# Side-chain swaps in a minibinder for a Vibrio HIT family protein

The target is a HIT family protein from Vibrio, possibly a single domain of it. Its site comprises an exposed β-strand and the neighbouring helices and loops.

Target sequence: LRCSPLNRALCLIWKWSVVMVVFEDDNFMVSPCRSCNIPGYLIVECKDAISSLSQLSVDAQKDLGVLLALLESAVTKTLSPEQVYCARFGESGGNLHFHVFPRSTVVTEQYLEYFPTQEALIHGPILFDWAREYYKVETKTLSQEVIVAADSVIDYLATT

Starting binder, 63 residues: GSEKLIVPQDELQDVLDDLQDYYSERVGDDEDVRIEVRRVRLRDGDDDNYYLIEIDVDDKDYQ

In silico complex, binder last:
């Protein structure tokens, strides 16, 4: 891909990233997912270039557990989702990271328009994958709704 | 080089959009632009939200 005016937009998508920092300590940084317009969807990323849980020190492993629980509480309090998913896959490579994903009423109602047979029991992994595609953003910028949710989480963390 | 801005809450989205437009014309094929946004307090006890925007342009061809 050569960078002409049209190709510049494509190159920028590949080379441009915005990270709004919701939480940071020596080991981890937490920020909204950049590829999806899903308010309150947070990524917990290890700052060191490691790819597995066993590569963390024992103290960092313990800190991660506490952090994930804290973020679940923050997302629950600020967005009142029907569920909070915590997931790690690792297929895309890069640093070890976890997803903290709010299954909100809005997302669930939209999902059920496409998967109405799941009204009695949501298939979490299917919803999670579907939502990331359905709310995908091409520019990898942060919408106002994502920023507002991130601020509410920051407010919660500041009081805890 | 890194650059820094401080903006109030009601300007954050517009500034991020402007930065994307600005750097879209200035980033070469071999450069990465990373923007970090941190909420900050300008004064102790200040109720207004401000955001420190740190911009880092990194040249991939050079290291």
């Amino acid at each position: 891909l050569r960078c002409s005016p049209l190709n510049r937009a494509l190159c920028l998508i590949w080379k441009w990233s915005v990270v709004m920092v919701v939480f940071e300590d020596d080991n981890f940084m937490v920020s909204p997912c950049r590829s999806c317009n899903i308010p309150g969807y947070l990524i917990v990323e290890c700052k060191d270039a490691i790819s597995s849980l066993s590569q963390l020190s024992v103290d960092a492993q313990k800190d991660l557990g506490v952090l994930l629980a804290l973020l679940e509480s923050a997302v629950t309090k600020t967005l009142s989702p029907e569920q909070v998913y915590c997931a790690r896959f690792g297929e895309s490579g890069g640093n070890l990271h976890f997803h903290v994903f709010p299954r909100s009423t809005v997302v669930t109602e939209q999902y059920l328009e496409y998967f109405p047979t799941q009204e009695a029991l949501i298939h979490g992994p299917i919803l999670f994958d579907w939502a990331r595609e359905y709310y995908k953003v091409e520019t990898k910028t942060l919408s106002q709704e994502v920023i507002v949710a991130a601020d509410s989480v920051i407010d919660y963390l500041a009081t805890t | 080089g890194s650059e820094k801005l401080i903006v109030p809450q009601d300007e954050l989205q517009d500034v991020l959009d402007d930065l994307q437009d600005y750097y879209s014309e200035r980033v070469g094929d071999d450069e990465d632009v990373r923007i970090e946004v941190r909420r900050v307090r300008l004064r102790d006890g200040d109720d207004d939200n401000y955001y420190l925007i740190e911009i880092d342009v990194d040249d991939k061809d050079y290291q």

All structures here are computed models, and all binding outcomes are predictions rather than measurements. Each mutant is made from the current lead, initially the starting binder, and its swaps are kept only if it outperforms that lead.

## D29I+V33E

Binder Asp29, in a loop, bonds through its backbone to target Lys15. Val33, on the binder's second strand, pairs with target Lys15 and Ser17 and rests against Trp16. With D29I+V33E, predicted binding comes out far weaker. No reliable complex emerges, perhaps because glutamate puts a charge against the tryptophan ring.

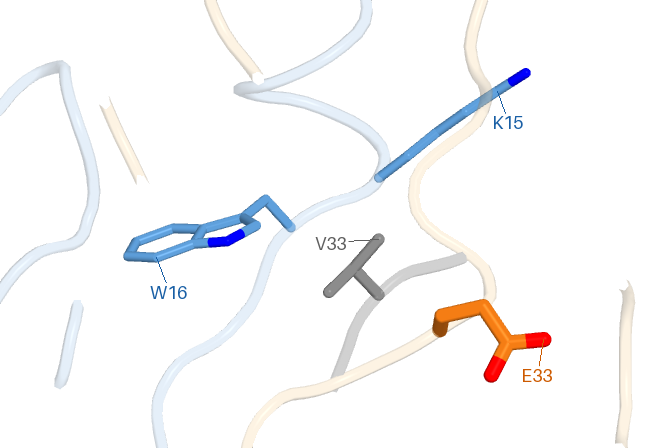
V33E overlaid on the lead's pose near target Lys15 and Trp16, with the old side chain gray, the new orange and target residues blue. Dashes in these pictures mark polar contacts in a single prediction; only those that persist from model to model count as bonds in the text.

## Q13N+Q20I+V37D+R38M

On the binder's first helix, Gln13 bonds to target Leu142's backbone and Gln20 touches target Trp16. On its second strand, Val37 covers target Met20 and Arg38 forms a salt bridge with target Glu24. These swaps produce much weaker predicted binding. The binder's placement becomes uncertain, plausibly from burying aspartate and removing the salt bridge.

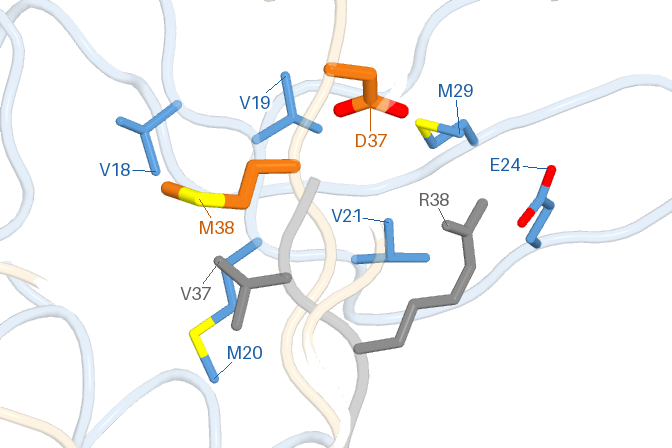
V37D+R38M overlaid on the lead's pose near target Met20, Val21 and Glu24.

## D17Y+E31R+I35K+E36R

Binder Asp17, Glu31 and Glu36 only graze the target, whereas Ile35, mid-strand, lies against target Trp16 and Val18. This mutant should bind far less tightly than the current lead. It has no dependable model; lysine in that hydrophobic patch is one suspect.

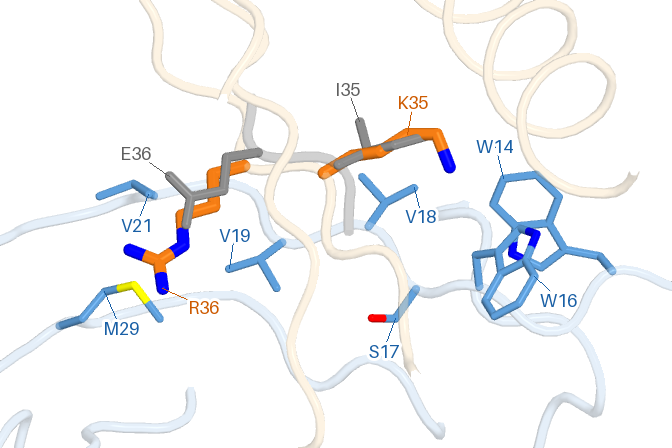
I35K+E36R near target Trp16, Val18 and Val19.

## Q9H+R34Y

The binder's helical Gln9 hydrogen-bonds to target Asp151, while Arg34 brushes the target strand. Carrying Q9H+R34Y, the binder is predicted to bind about as before. Histidine keeps the bond and adds one to target Gln144, and tyrosine meets target Val19, without evident net benefit.

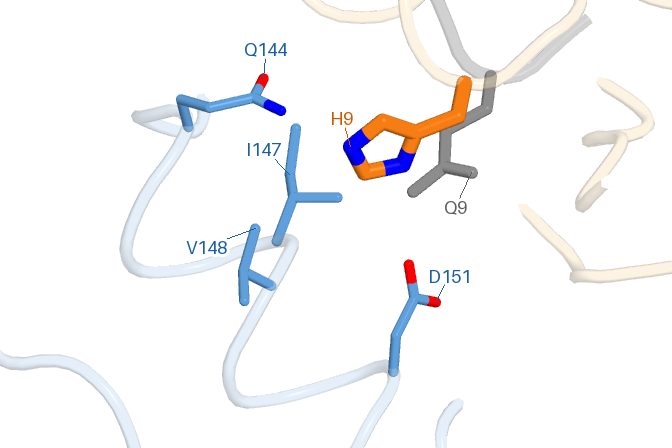
Q9H near target Gln144 and Asp151.

## S24L+I35A

Binder Ser24, on the first helix, has no lasting contact; Ile35 touches target Trp16 and Val18. Predicted binding after S24L+I35A is improved, and this becomes the current lead. Alanine preserves the strand contacts, while binder Leu24, Leu19 and Ile55 now reach target Trp16. The smaller residue may let these hydrophobic groups close around the ring, though neither swap is isolated.

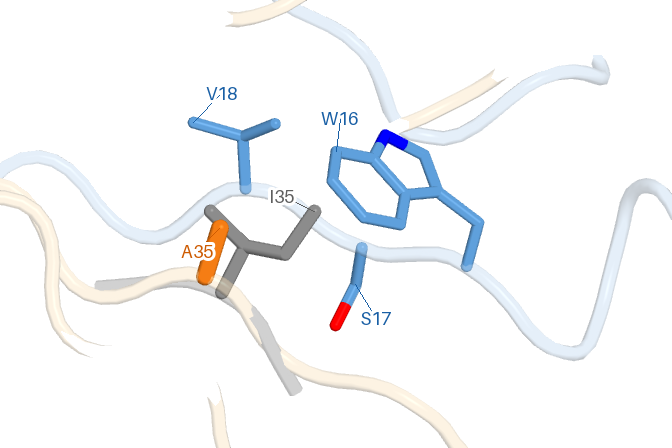
I35A near target Trp16, Ser17 and Val18.

## L16Q+I55S

The binder's helical Leu16 sits against target Val18, and third-strand Ile55 against target Trp16. If tested, L16Q+I55S should fall far behind the current lead. Glutamine keeps its contact and adds a bond to target Leu142's backbone, but serine loses the tryptophan. Polar contacts seem a poor substitute for hydrophobic cover here.

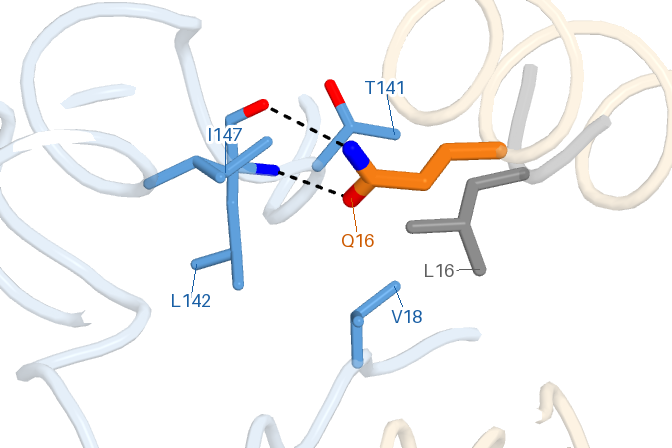
L16Q near target Val18, Thr141 and Leu142.

## D29E+A35I

In the current lead, Asp29 forms salt bridges with target Arg2 and Arg8, and Ala35 touches target Trp16 and Val18. With D29E+A35I, computed binding comes out weaker. The bridges vanish, the binder shifts, and its Leu19 and Ile55 leave target Trp16. Restored bulk at 35 may prop the interface open, although glutamate could also contribute.

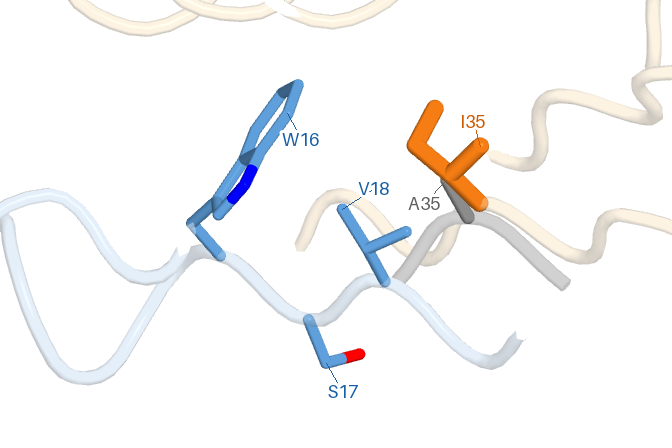
A35I near target Trp16 and Val18.

## Q20V+Y23M

The binder's helical Gln20 and Tyr23 both contact target Trp16. Together the swaps produce much weaker modelled binding. Both replacements still touch the ring, and valine adds target Thr141, but the binder moves and its Leu19 and Ile55 disengage. The fit around the tryptophan apparently matters more than hydrophobicity alone.

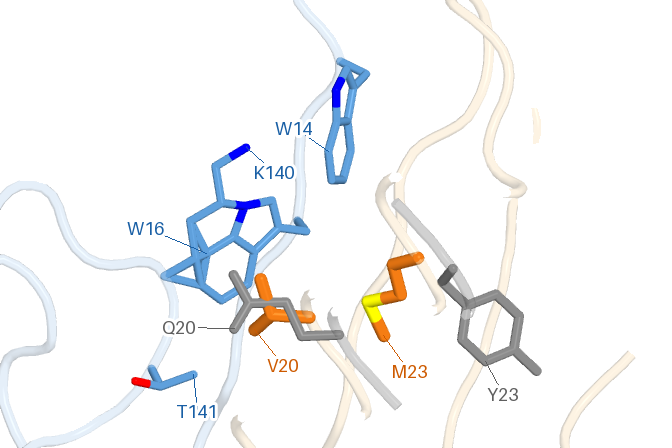
Q20V+Y23M near target Trp16 and Thr141.

## D29T+A35G+V37S+I55V

Binder Asp29 engages target Arg2, Arg8 and Lys15; Ala35 and Ile55 touch target Trp16, and Val37 target Met20. This mutant should bind far less tightly than the current lead. No convincing arrangement is found. Trimming several hydrophobic side chains probably leaves gaps, and glycine may loosen the strand.

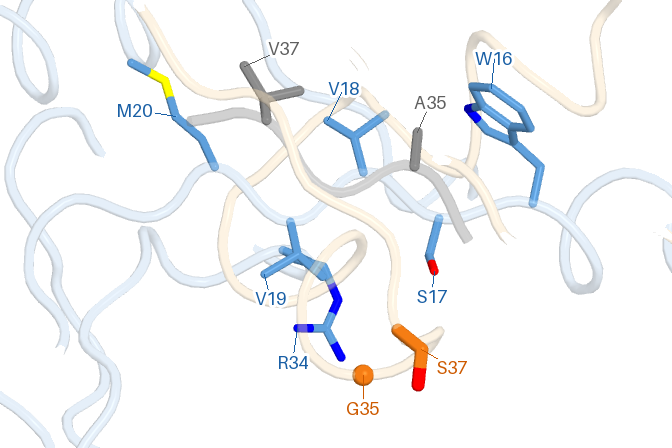
A35G+V37S overlaid on the lead's pose near target Trp16, Val18 and Met20.

## Q13L+K60E

Binder Gln13 bonds to target Leu142's backbone, while loop residue Lys60 has no regular partner. With these swaps, the binder is expected to bind much as before. Leucine nestles against target Leu142, Gln144 and Ile147, perhaps offsetting the lost bond; glutamate stays unengaged.

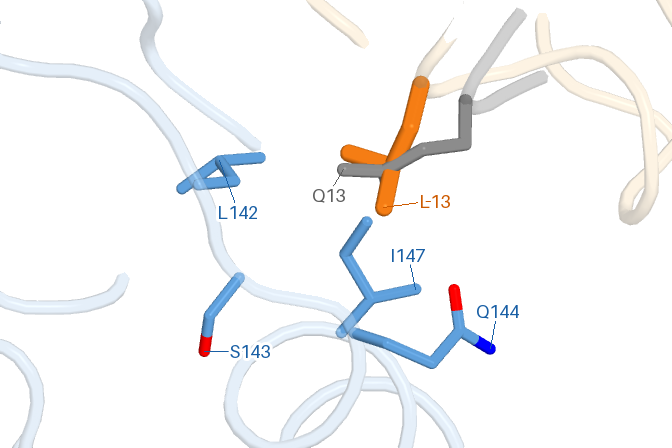
Q13L near target Leu142, Gln144 and Ile147.

## Q20I+L24Q+V37A+Y51D

Binder Gln20 and Leu24 touch target Trp16, Val37 covers target Met20, and third-strand Tyr51 hydrogen-bonds to target Asp151. Predicted binding after these swaps is sharply reduced. The model settles on no clear complex. Hydrophobic contact is presumably lost, and the new aspartate may repel target Asp151.

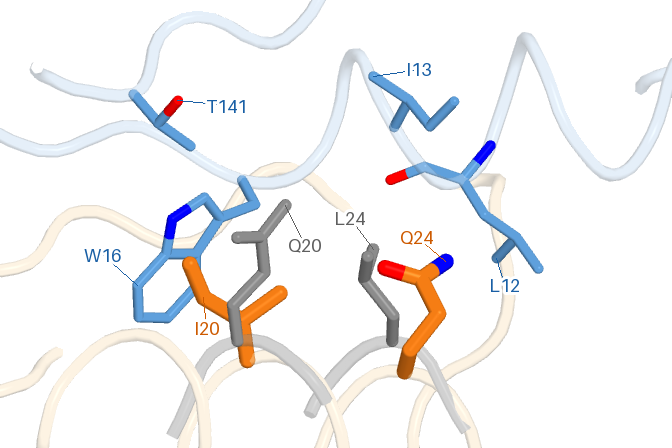
Q20I+L24Q overlaid on the lead's pose near target Leu12 and Trp16.

## Q20R+V27I+E36I+K60I

Binder Gln20 touches target Trp16, loop residue Val27 touches target Lys15, Glu36 skims target Val19, and Lys60 is free. If tested, this mutant should come out ahead, so it becomes the current lead. Arginine stays on the tryptophan and Ile36 settles against target Val19. Binder Ile27, Ile60, Leu24 and Asp32 surround target Lys15, although Leu19 leaves the ring. Covering the lysine's hydrocarbon stem may help, but no single swap can be credited.

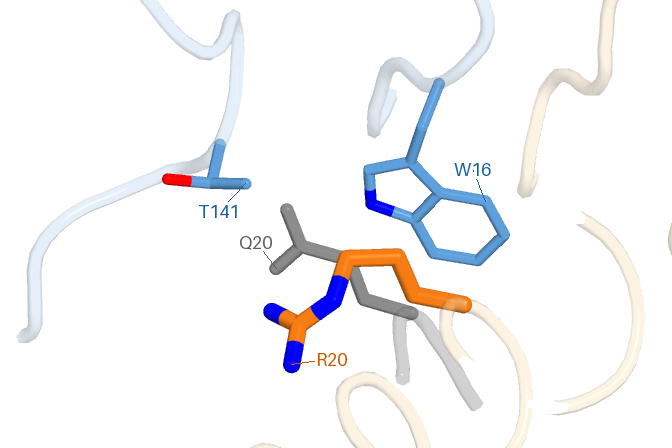
Q20R near target Trp16 and Thr141.

## L16M+A35L+R38I+Y51W

Binder Leu16 touches target Val18 and Ala35 target Trp16; Arg38 and Tyr51 bond to target Glu24 and Asp151, respectively. With these swaps, predicted binding comes out far weaker. No trustworthy pose results, possibly because leucine crowds position 35 while both bonds to the acids are disturbed.

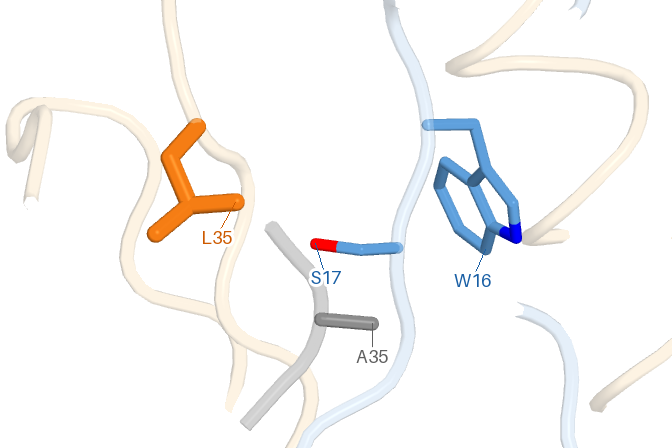
A35L overlaid on the lead's pose near target Trp16 and Ser17.

## L16A+R20H+I36V+Q63R

Binder Leu16, Arg20 and Ile36 contact target Val18, Trp16 and Val19, respectively; terminal Gln63 has no stable contact. The swaps produce much weaker computed binding. Alanine and valine scarcely reach the strand, and Arg63 remains free. Histidine touches target Trp16 and Thr141, but the binder slides and its Leu24 loses the ring. The shorter side chains probably underfill the interface.

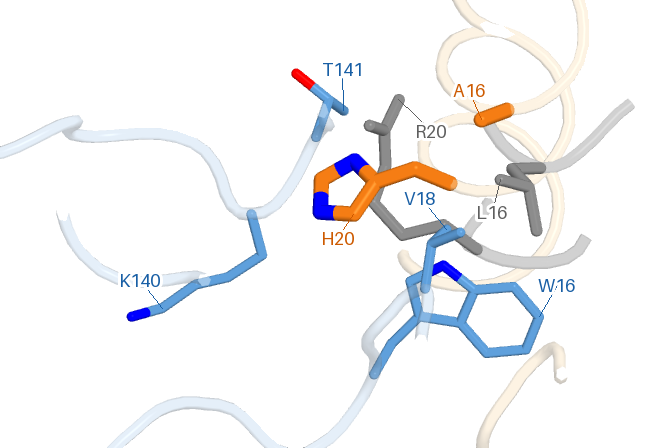
R20H+L16A near target Trp16, Val18 and Thr141.

## Q13L+R34E

Binder Gln13 bonds to target Leu142 and touches target Ile147; binder Arg34 grazes target Ser17. This mutant should bind about as well as the current lead. Leucine contacts target Gln144 and Ile147, and glutamate meets target Val19 and forms a salt bridge with the target's own Arg34. Losing the hydrogen bond and binder Ile36's contact may cancel these gains.

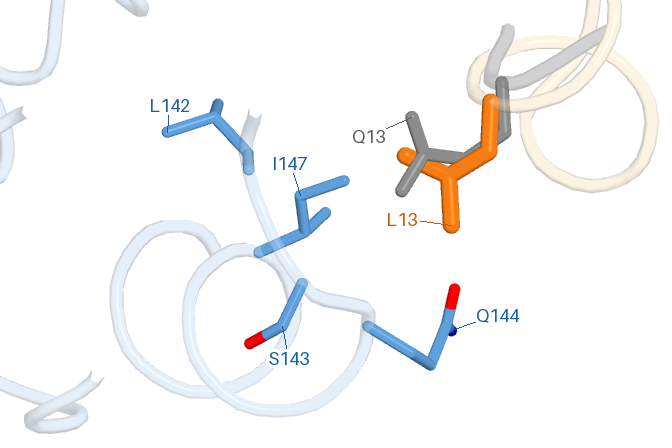
Q13L near target Leu142, Gln144 and Ile147.

## V33N+R34Y+A35W+V37M

Binder Val33, Ala35 and Val37 pair with the target strand and touch its Trp16 or Met20, while binder Arg34 makes only glancing contact. So altered, the binder is predicted to bind far less readily. The larger residues add contacts, but position 33 loses its backbone bonds, and binder Gln9 releases target Asp151 as the pose changes. Extra bulk likely displaces the strand.

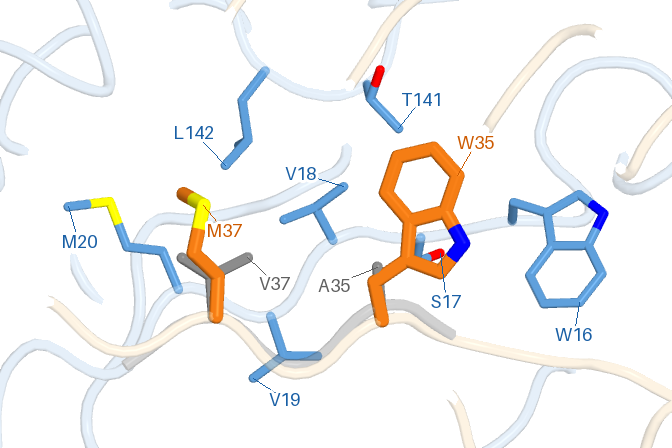
V37M+A35W near target Trp16, Val18 and Met20.

## What the predictions favor

The best design carries S24L+I35A and Q20R+V27I+E36I+K60I. Its modelled interface is confident, and its predicted binding is far better than the starting binder's.

Final sequence: GSEKLIVPQDELQDVLDDLRDYYLERIGDDEDVRAIVRRVRLRDGDDDNYYLIEIDVDDIDYQ

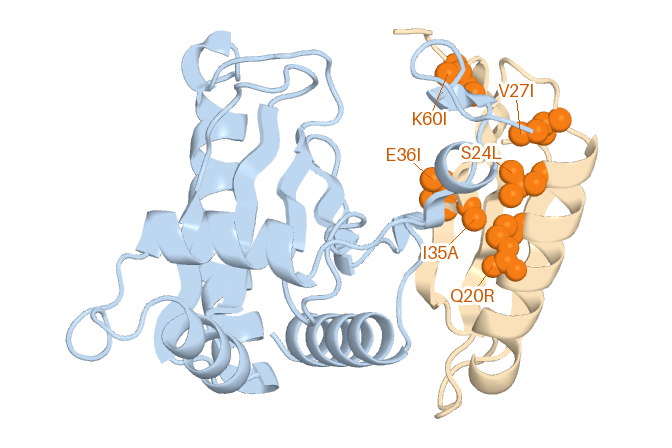
The final complex, target pale blue and binder pale orange, with side chains that differ from the start as orange spheres.

The predictions favor a binder strand whose positions 33, 35 and 37 pair with the target backbone from Lys15 to Val21, with valine at 33 and 37 and alanine at 35. Target Trp16 suits an enclosure of binder Arg20, Leu24 and Ile55. Binder Leu16 and Ile36 cover target Val18 and Val19, and isoleucines at 27 and 60 flank target Lys15. The target's Glu24, Asp151 and Asp155 are matched by binder arginines at 38 and 39 and hydrogen-bond donors at 9 and 51. Binder positions 13 and 34 appear tolerant.

Because the swaps came in groups, these preferences are inferences. They argue against charge at binder positions 33, 35 and 37, bulk or glycine at 35, smaller or polar replacements for the hydrophobic contacts, and an acid facing target Asp151.